A minibinder for a Eubacteriales helix-turn-helix protein

The starting design is a 70-residue minibinder that lays two helices, joined by a loop, against a largely helical face of a helix-turn-helix protein from Eubacteriales. All structures and binding effects described here are computed, not measured.

Target sequence: MREKSIYQRAREQSGLTQEKAAELLNIATETIASYECGRRNIPDDIVVDMAELYDCPILCYKHLRKKGTGKTLPEVDVTSLSHAVVMLLKNVDDVREQSNKMLNIAYDNIIDEEEFEEWHRVLNCINGLQKSCLTIQYCRGGY

Starting binder: DEEDEEELRQLLKEFIDAARSFIDFFNAFFAAAQASGKGASDEEVEQLEKKLEKVDKAKDKFAKELEKQS

Co-folded model of the target and the binder:
Amino acid sequence: MREKSIYQRAREQSGLTQEKAAELLNIATETIASYECGRRNIPDDIVVDMAELYDCPILCYKHLRKKGTGKTLPEVDVTSLSHAVVMLLKNVDDVREQSNKMLNIAYDNIIDEEEFEEWHRVLNCINGLQKSCLTIQYCRGGY
Amino acid sequence: DEEDEEELRQLLKEFIDAARSFIDFFNAFFAAAQASGKGASDEEVEQLEKKLEKVDKAKDKFAKELEKQS
């Protein structure tokens, strides 16, 4: 079964039909349909307008992540503020557990073969921390 | 009740701000070190640890307030 695009999901979560969204965005209904199914690339300024109209700030971040180098940004899935807070608390503990390795690498500033796996672990912890911060930032009714 | 929620919200904001400050410092610190090829000074390592300690303290304040209100 074909999965809904991020744009379609955001519109449906806001309770708007394609026709109503097109009216409010001042574009044709067929244009919205083309954007949502991926037949046409969506101009960045239209995505900004969608995010505002749909009250969905994460939409701009997800759009940026789909394009080019944006895939290097952390994947963020906003499910609930409670879950995001639990993950934030856990990620700080994880970073603290890696702090001695982090400081040792900082002193020699060389990631050799012996330190490669340790560095990856450090980066994964930092990435997790960043992900939980972003998730909370983008939660509805939060922060 | 509203004051309790505002306190928790403020502590979460401080926690996030501390975490982001640490992450920004971490990224800038290691990017600069990689570009220069030199190890960090004792002072730079101390700054990284102080940023992480600030995160720990902000986490503890938030977690204690969250438990108190539960």

Below, residues numbered up to 70 are the binder's, and higher numbers are the target's. The first helix presents Phe15, Phe22, Phe26 and Phe30 to a nonpolar surface running from Leu88 to Trp119. The loop hydrogen-bonds to Ala106 and Asn109. The second helix adds nonpolar contacts and salt bridges to Asp93 and Arg96. Each trial modifies the template, meaning the best design so far, and is compared with it.

1. Does the F26H/L52M variant lose affinity for the target? Yes, it is predicted to. Phe26, in the first helix, nestles among Met102, Trp119, Val122, Leu123 and Ile126, whereas the smaller, more polar histidine reaches only Met102 and Ile126. In the second helix, Met52 trades leucine's contacts with Val95 and Arg96 for Ser99. Either loss of packing could be responsible.

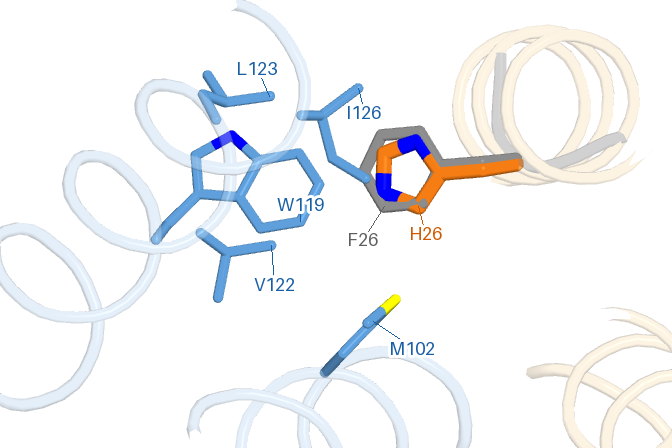
F26H beside target Met102, Trp119, Val122, Leu123 and Ile126, with the old side chain gray, the new one orange and target residues blue. Only one of the repeated predictions is pictured each time, with dashes for its possible hydrogen bonds; only those that persist from model to model count as bonds in the text.

2. How would you characterise the impact of R20L/L66M on the bound state? The modelled complex is stabilised. In the first helix, Leu20 gives up arginine's hydrogen bond to Gln137 but stays against Cys133, which may suit a nonpolar neighbour. Met66 grazes Val85 and Leu89, where leucine had no lasting contact. The credit cannot be divided, and the pair becomes the template.

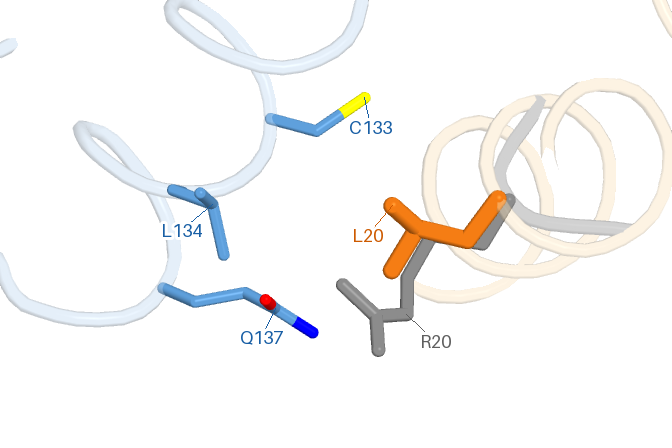
R20L with target Cys133, Leu134 and Gln137.

3. Briefly: D42E/E49M and binding? No predicted effect, so the template stays. In the second helix, Glu42 loses aspartate's hydrogen bond to Tyr107, and Met49 exchanges a salt bridge with Arg96 for packing against Leu103. The polar links may be dispensable, or the new packing may offset their loss.

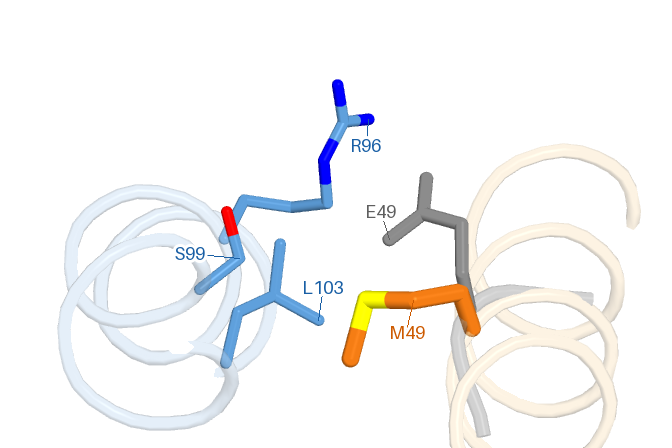
E49M with target Arg96, Ser99 and Leu103.

4. How would I16Q/A33L change the interaction with the target? The prediction is that it likely wouldn't. Ile16 lies against Cys133, Ile136 and Gln137; glutamine keeps Ile136 and hydrogen-bonds to the Cys133 backbone. Leu33, near the loop, retains the backbone hydrogen bond to Asn109 and adds contact with Ala106. Both sites appear tolerant, but neither replacement is kept.

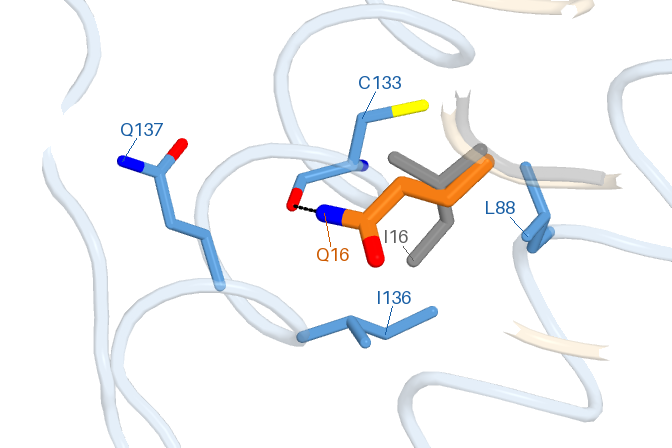
I16Q with target Leu88, Cys133, Ile136 and Gln137.

5. Would the F15Y/A40R variant bind better or worse than the template? Worse, by prediction. Tyr15 keeps the ring's contacts with Leu88, Leu89 and Val92 and adds a hydrogen bond to the Leu88 backbone. Arg40 preserves alanine's links to Ala106, but its loop neighbour Lys38 loses a backbone hydrogen bond to Asn109. A disturbed loop or a hydroxyl in nonpolar surroundings might be the cost.

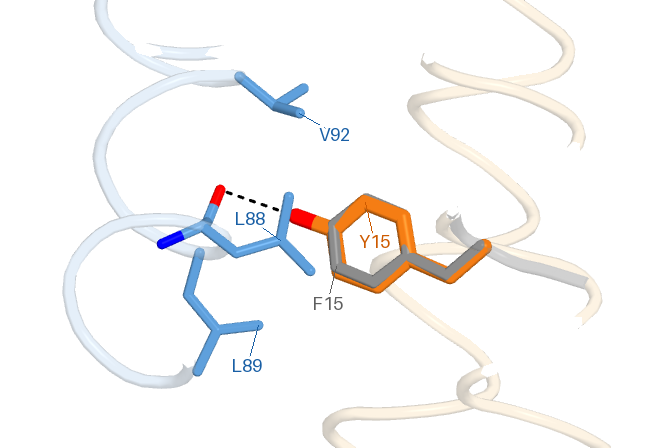
F15Y with target Leu88, Leu89 and Val92.

6. If you tried I16V/D42N, what outcome for binding would you anticipate? Essentially no change is expected, and the template stands. The shorter Val16 still meets Cys133, Ile136 and Gln137. Asn42 hydrogen-bonds to Tyr107 as aspartate does, suggesting that this link needs no charge.

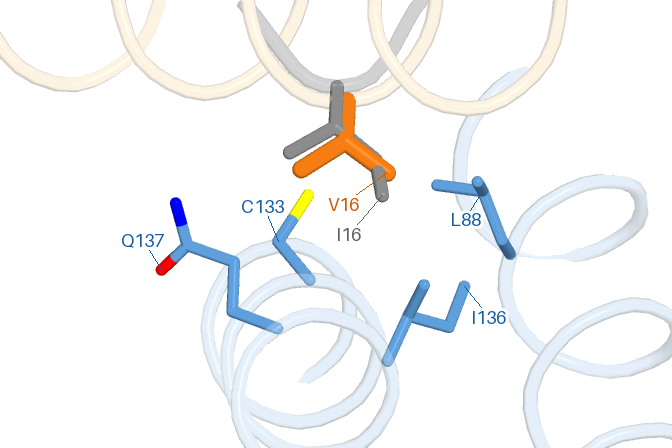
I16V with target Leu88, Cys133, Ile136 and Gln137.

7. Does the F30M/F62T variant lose affinity? Yes, computed affinity falls. Phe30 spans Met102, Ile105, Ala106 and Trp119, of which methionine holds only Trp119. Late in the second helix, the small, polar Thr62 loses phenylalanine's contact with Val85. Removing broad rings from both ends of the interface probably leaves nonpolar surface poorly covered.

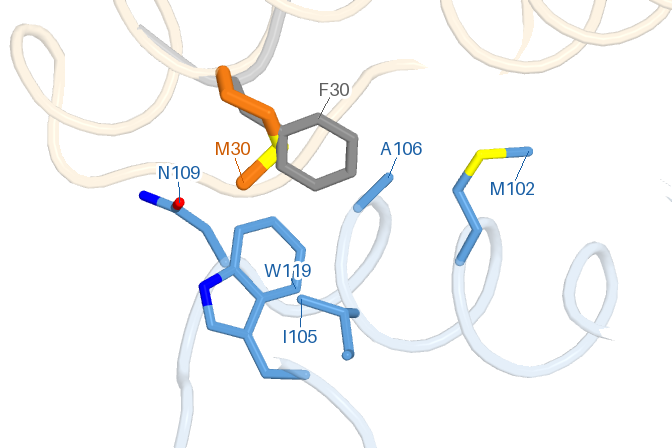
F30M with target Met102, Ile105, Ala106, Asn109 and Trp119.

8. What impact does I16V/A33M have on the bound state? Its predicted stability is unaltered. Val16 again matches isoleucine's contacts. Met33 keeps the backbone bond to Asn109 and rests against Ala106 and Asn109, but this extra packing brings no evident gain, and the pair is set aside.

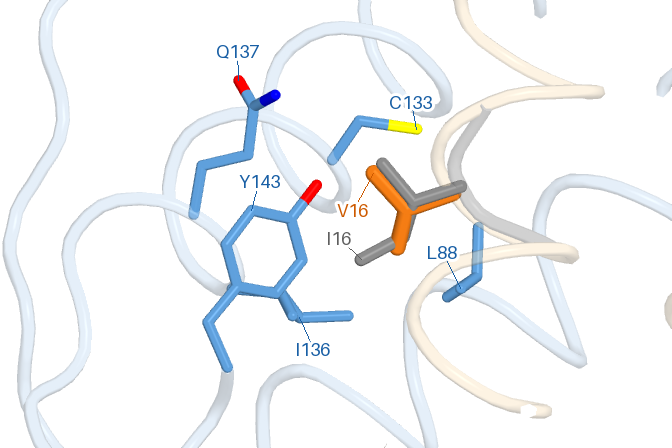
I16V with target Leu88, Cys133, Ile136, Gln137 and Tyr143.

9. In brief, what does F29Y/F62L do to binding? It is predicted to impair it severely. In the template, Phe29 touches Ala106 and Phe62 touches Val85. The variant cannot be placed reliably on the target, so contacts cannot show whether the added hydroxyl or the lost ring is at fault.

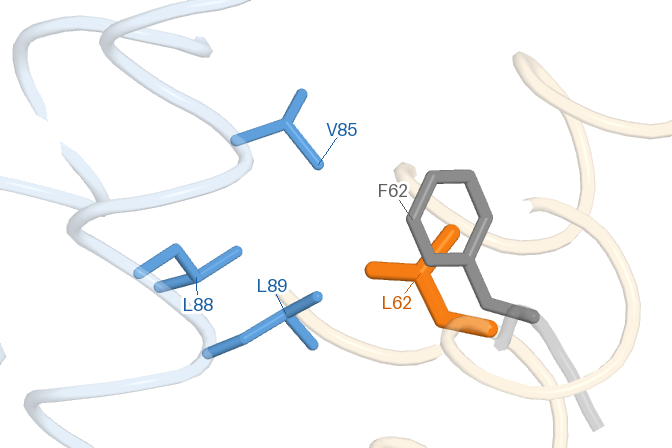
F62L with target Val85, Leu88 and Leu89.

10. How would F29L/V45A change the interaction? Probably not at all, according to the prediction, so the template remains. Leu29 slips away from Ala106, and Ala45, in the second helix, keeps Tyr107 but no longer reaches Leu103. These contacts seem to contribute little.

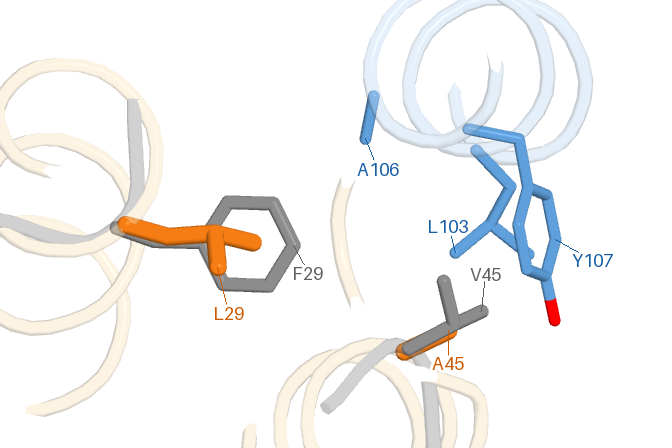
V45A and F29L with target Leu103, Ala106 and Tyr107.

11. Would L8I/F26Y bind better or worse than the template? Far worse, the prediction says. Neither leucine nor isoleucine at position 8 holds the target. Tyr26 keeps most of phenylalanine's partners but loses Trp119, while Phe22 leaves Met102 and Phe30 leaves Met102 and Ile105. The hydroxyl plausibly unsettles this nonpolar cluster, though an indirect effect of Ile8 is possible.

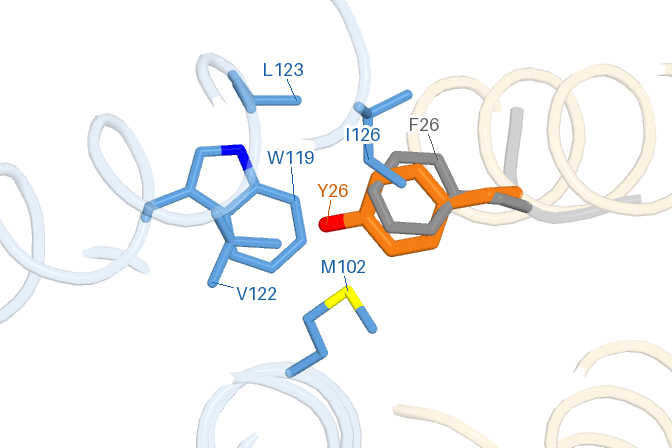
F26Y with target Met102, Trp119, Val122, Leu123 and Ile126.

12. What would you anticipate from F22I/I23V? A steep decline in predicted binding. In mid first helix, Phe22 reaches Val95, Met102 and Ile126, but isoleucine meets only Leu129. Val23 retains Ile126, Leu129 and Gln130. Phe26 also loses Trp119, Val122 and Leu123, suggesting that the neighbouring rings depend on one another for their fit.

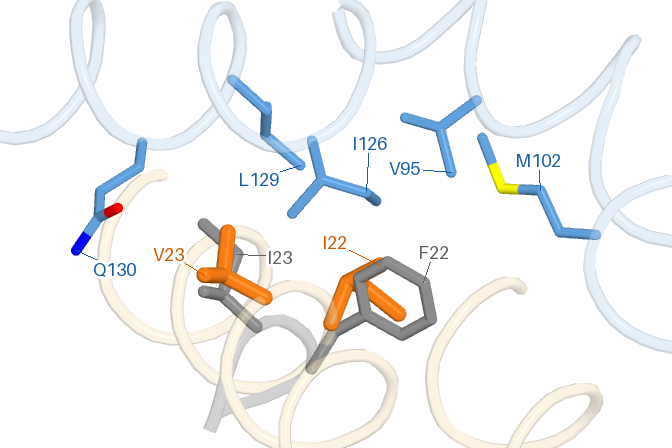
I23V and F22I with target Val95, Met102, Ile126, Leu129 and Gln130.

13. Does the A19G/A33M variant lose affinity? No, predicted affinity is preserved, and the template is unchanged. Without alanine's methyl group against Leu129, Gly19 only brushes Leu129 and Cys133. Met33 again adds packing on Ala106 and Asn109, and Leu20 gains Leu134. The methyl appears expendable in this combination.

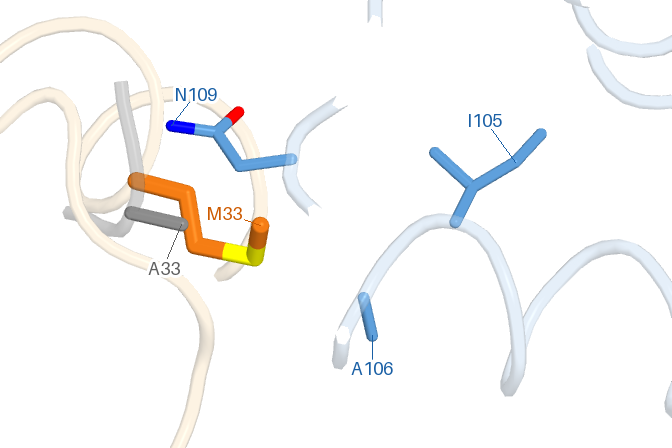
A33M with target Ile105, Ala106 and Asn109.

14. How does L8Y/F62L affect the bound state? It is greatly destabilised in the model. Tyr8 skims Val85, which Leu8 does not hold, and Leu62 makes only glancing contact there where phenylalanine packs. These small shifts hardly explain so large a drop. Still, both variants containing F62L fare very poorly, which points toward position 62 without isolating it.

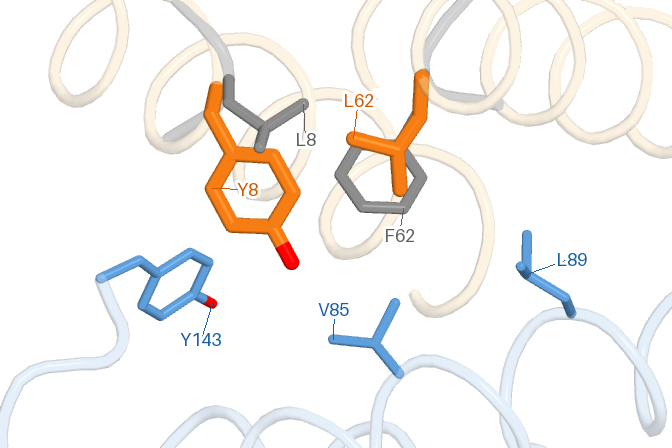
F62L and L8Y with target Val85, Leu89 and Tyr143.

15. Briefly: F15L/D56F and binding? The pair is predicted to improve it and becomes the template. Leu15 keeps Leu88 but releases Leu89 and Val92. In the second helix, Phe56 replaces a salt bridge to Arg96 with packing across Val92, Val95, Arg96 and Ser99. Glu49 also loses its bridge to Arg96 and meets Leu103. Covering this partly nonpolar patch may outweigh the charge pairs, though Leu15 could contribute too.

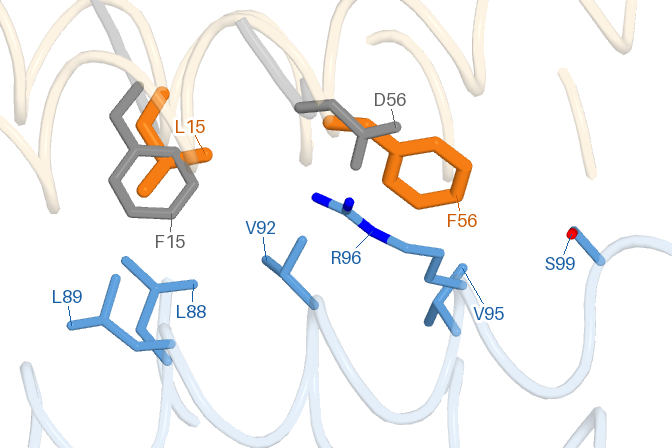
D56F and F15L with target Leu88, Leu89, Val92, Val95, Arg96 and Ser99.

16. How would F26M/G39H change the interaction? It is expected to weaken it. Met26 retains only Ile126 of the ring's partners, and Phe30 loses Ile105. In the loop, where glycine makes only light contact, His39 hydrogen-bonds to the backbones of Tyr107 and Asp108 and packs against Asp108 and Ile110. Those additions apparently cannot make up for the poorly filled site at 26.

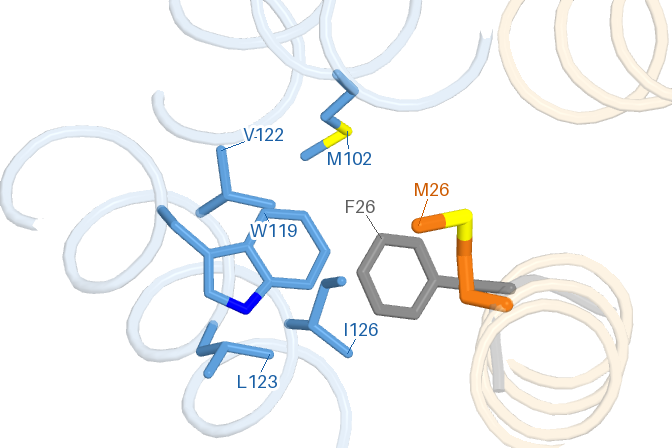
F26M with target Met102, Trp119, Val122, Leu123 and Ile126.

17. Would G39P/S70Q bind better or worse than the template? Neither; predicted binding is about the same, and the pair is not kept. Pro39, like glycine, only skirts Tyr107 and Asn109, and the terminal residue stays free of the target as serine or glutamine. Asp42 loses its hydrogen bond to Tyr107, again without apparent cost.

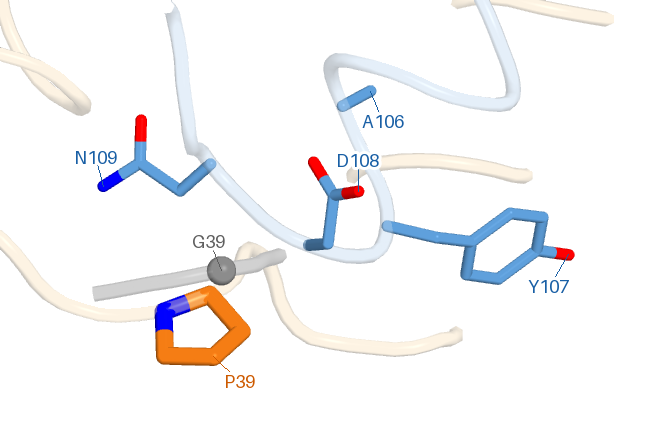
G39P with target Ala106, Tyr107, Asp108 and Asn109.

18. If you tried A33S/L48Q, what would you anticipate? A decline in computed binding. Ser33 loses the backbone hydrogen bond to Asn109. Gln48, in the second helix, still meets Leu103 but puts an amide against a nonpolar side chain. Phe22 leaves Val95 and Phe30 leaves Ile105 and Ala106, so the added polarity may loosen the central packing.

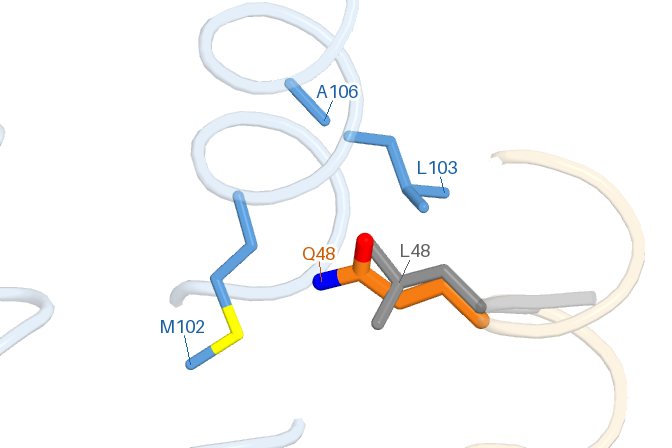
L48Q with target Met102, Leu103 and Ala106.

The best design overall comes from trial 15. It carries F15L/R20L/D56F/L66M and is predicted to bind better than the start, with a confidently modelled interface.

Final binder: DEEDEEELRQLLKELIDAALSFIDFFNAFFAAAQASGKGASDEEVEQLEKKLEKVFKAKDKFAKEMEKQS

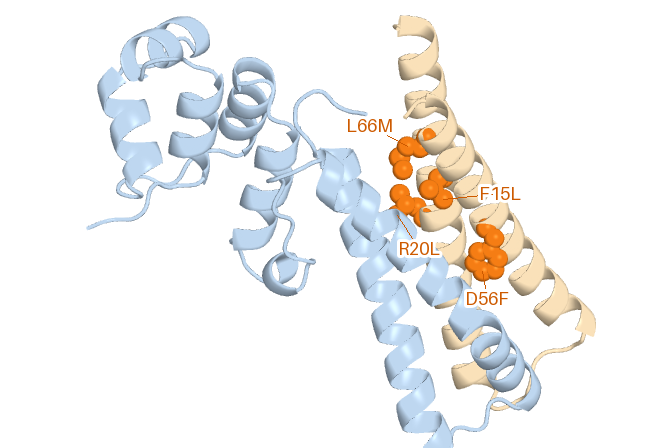
The final complex, with the target pale blue, the binder pale orange and side chains that differ from the start as orange spheres.

What does this target want from a binder? The predictions favor phenylalanines at 22, 26 and 30, covering the surface around Met102, Trp119 and Ile126, and another at 62 against Val85 and Leu89. They also favor Phe56 over Val92 and Val95 together with Leu15, and Leu20 beside Cys133 together with Met66. Around this packing, the final model retains backbone hydrogen bonds to Ala106 and Asn109, and salt bridges from Lys59 to Asp93 and Asp60 to Arg96.

Positions 16 and 42 accept several side chains, and 33 accepts larger nonpolar ones, without predicted gain. The predictions argue against histidine, tyrosine or methionine at 26, against shrinking the rings at 22, 30 or 62, and against the variants with tyrosine at 15 or 29 or polar residues at both 33 and 48. Because every trial pairs replacements, each preference for a single position remains an inference.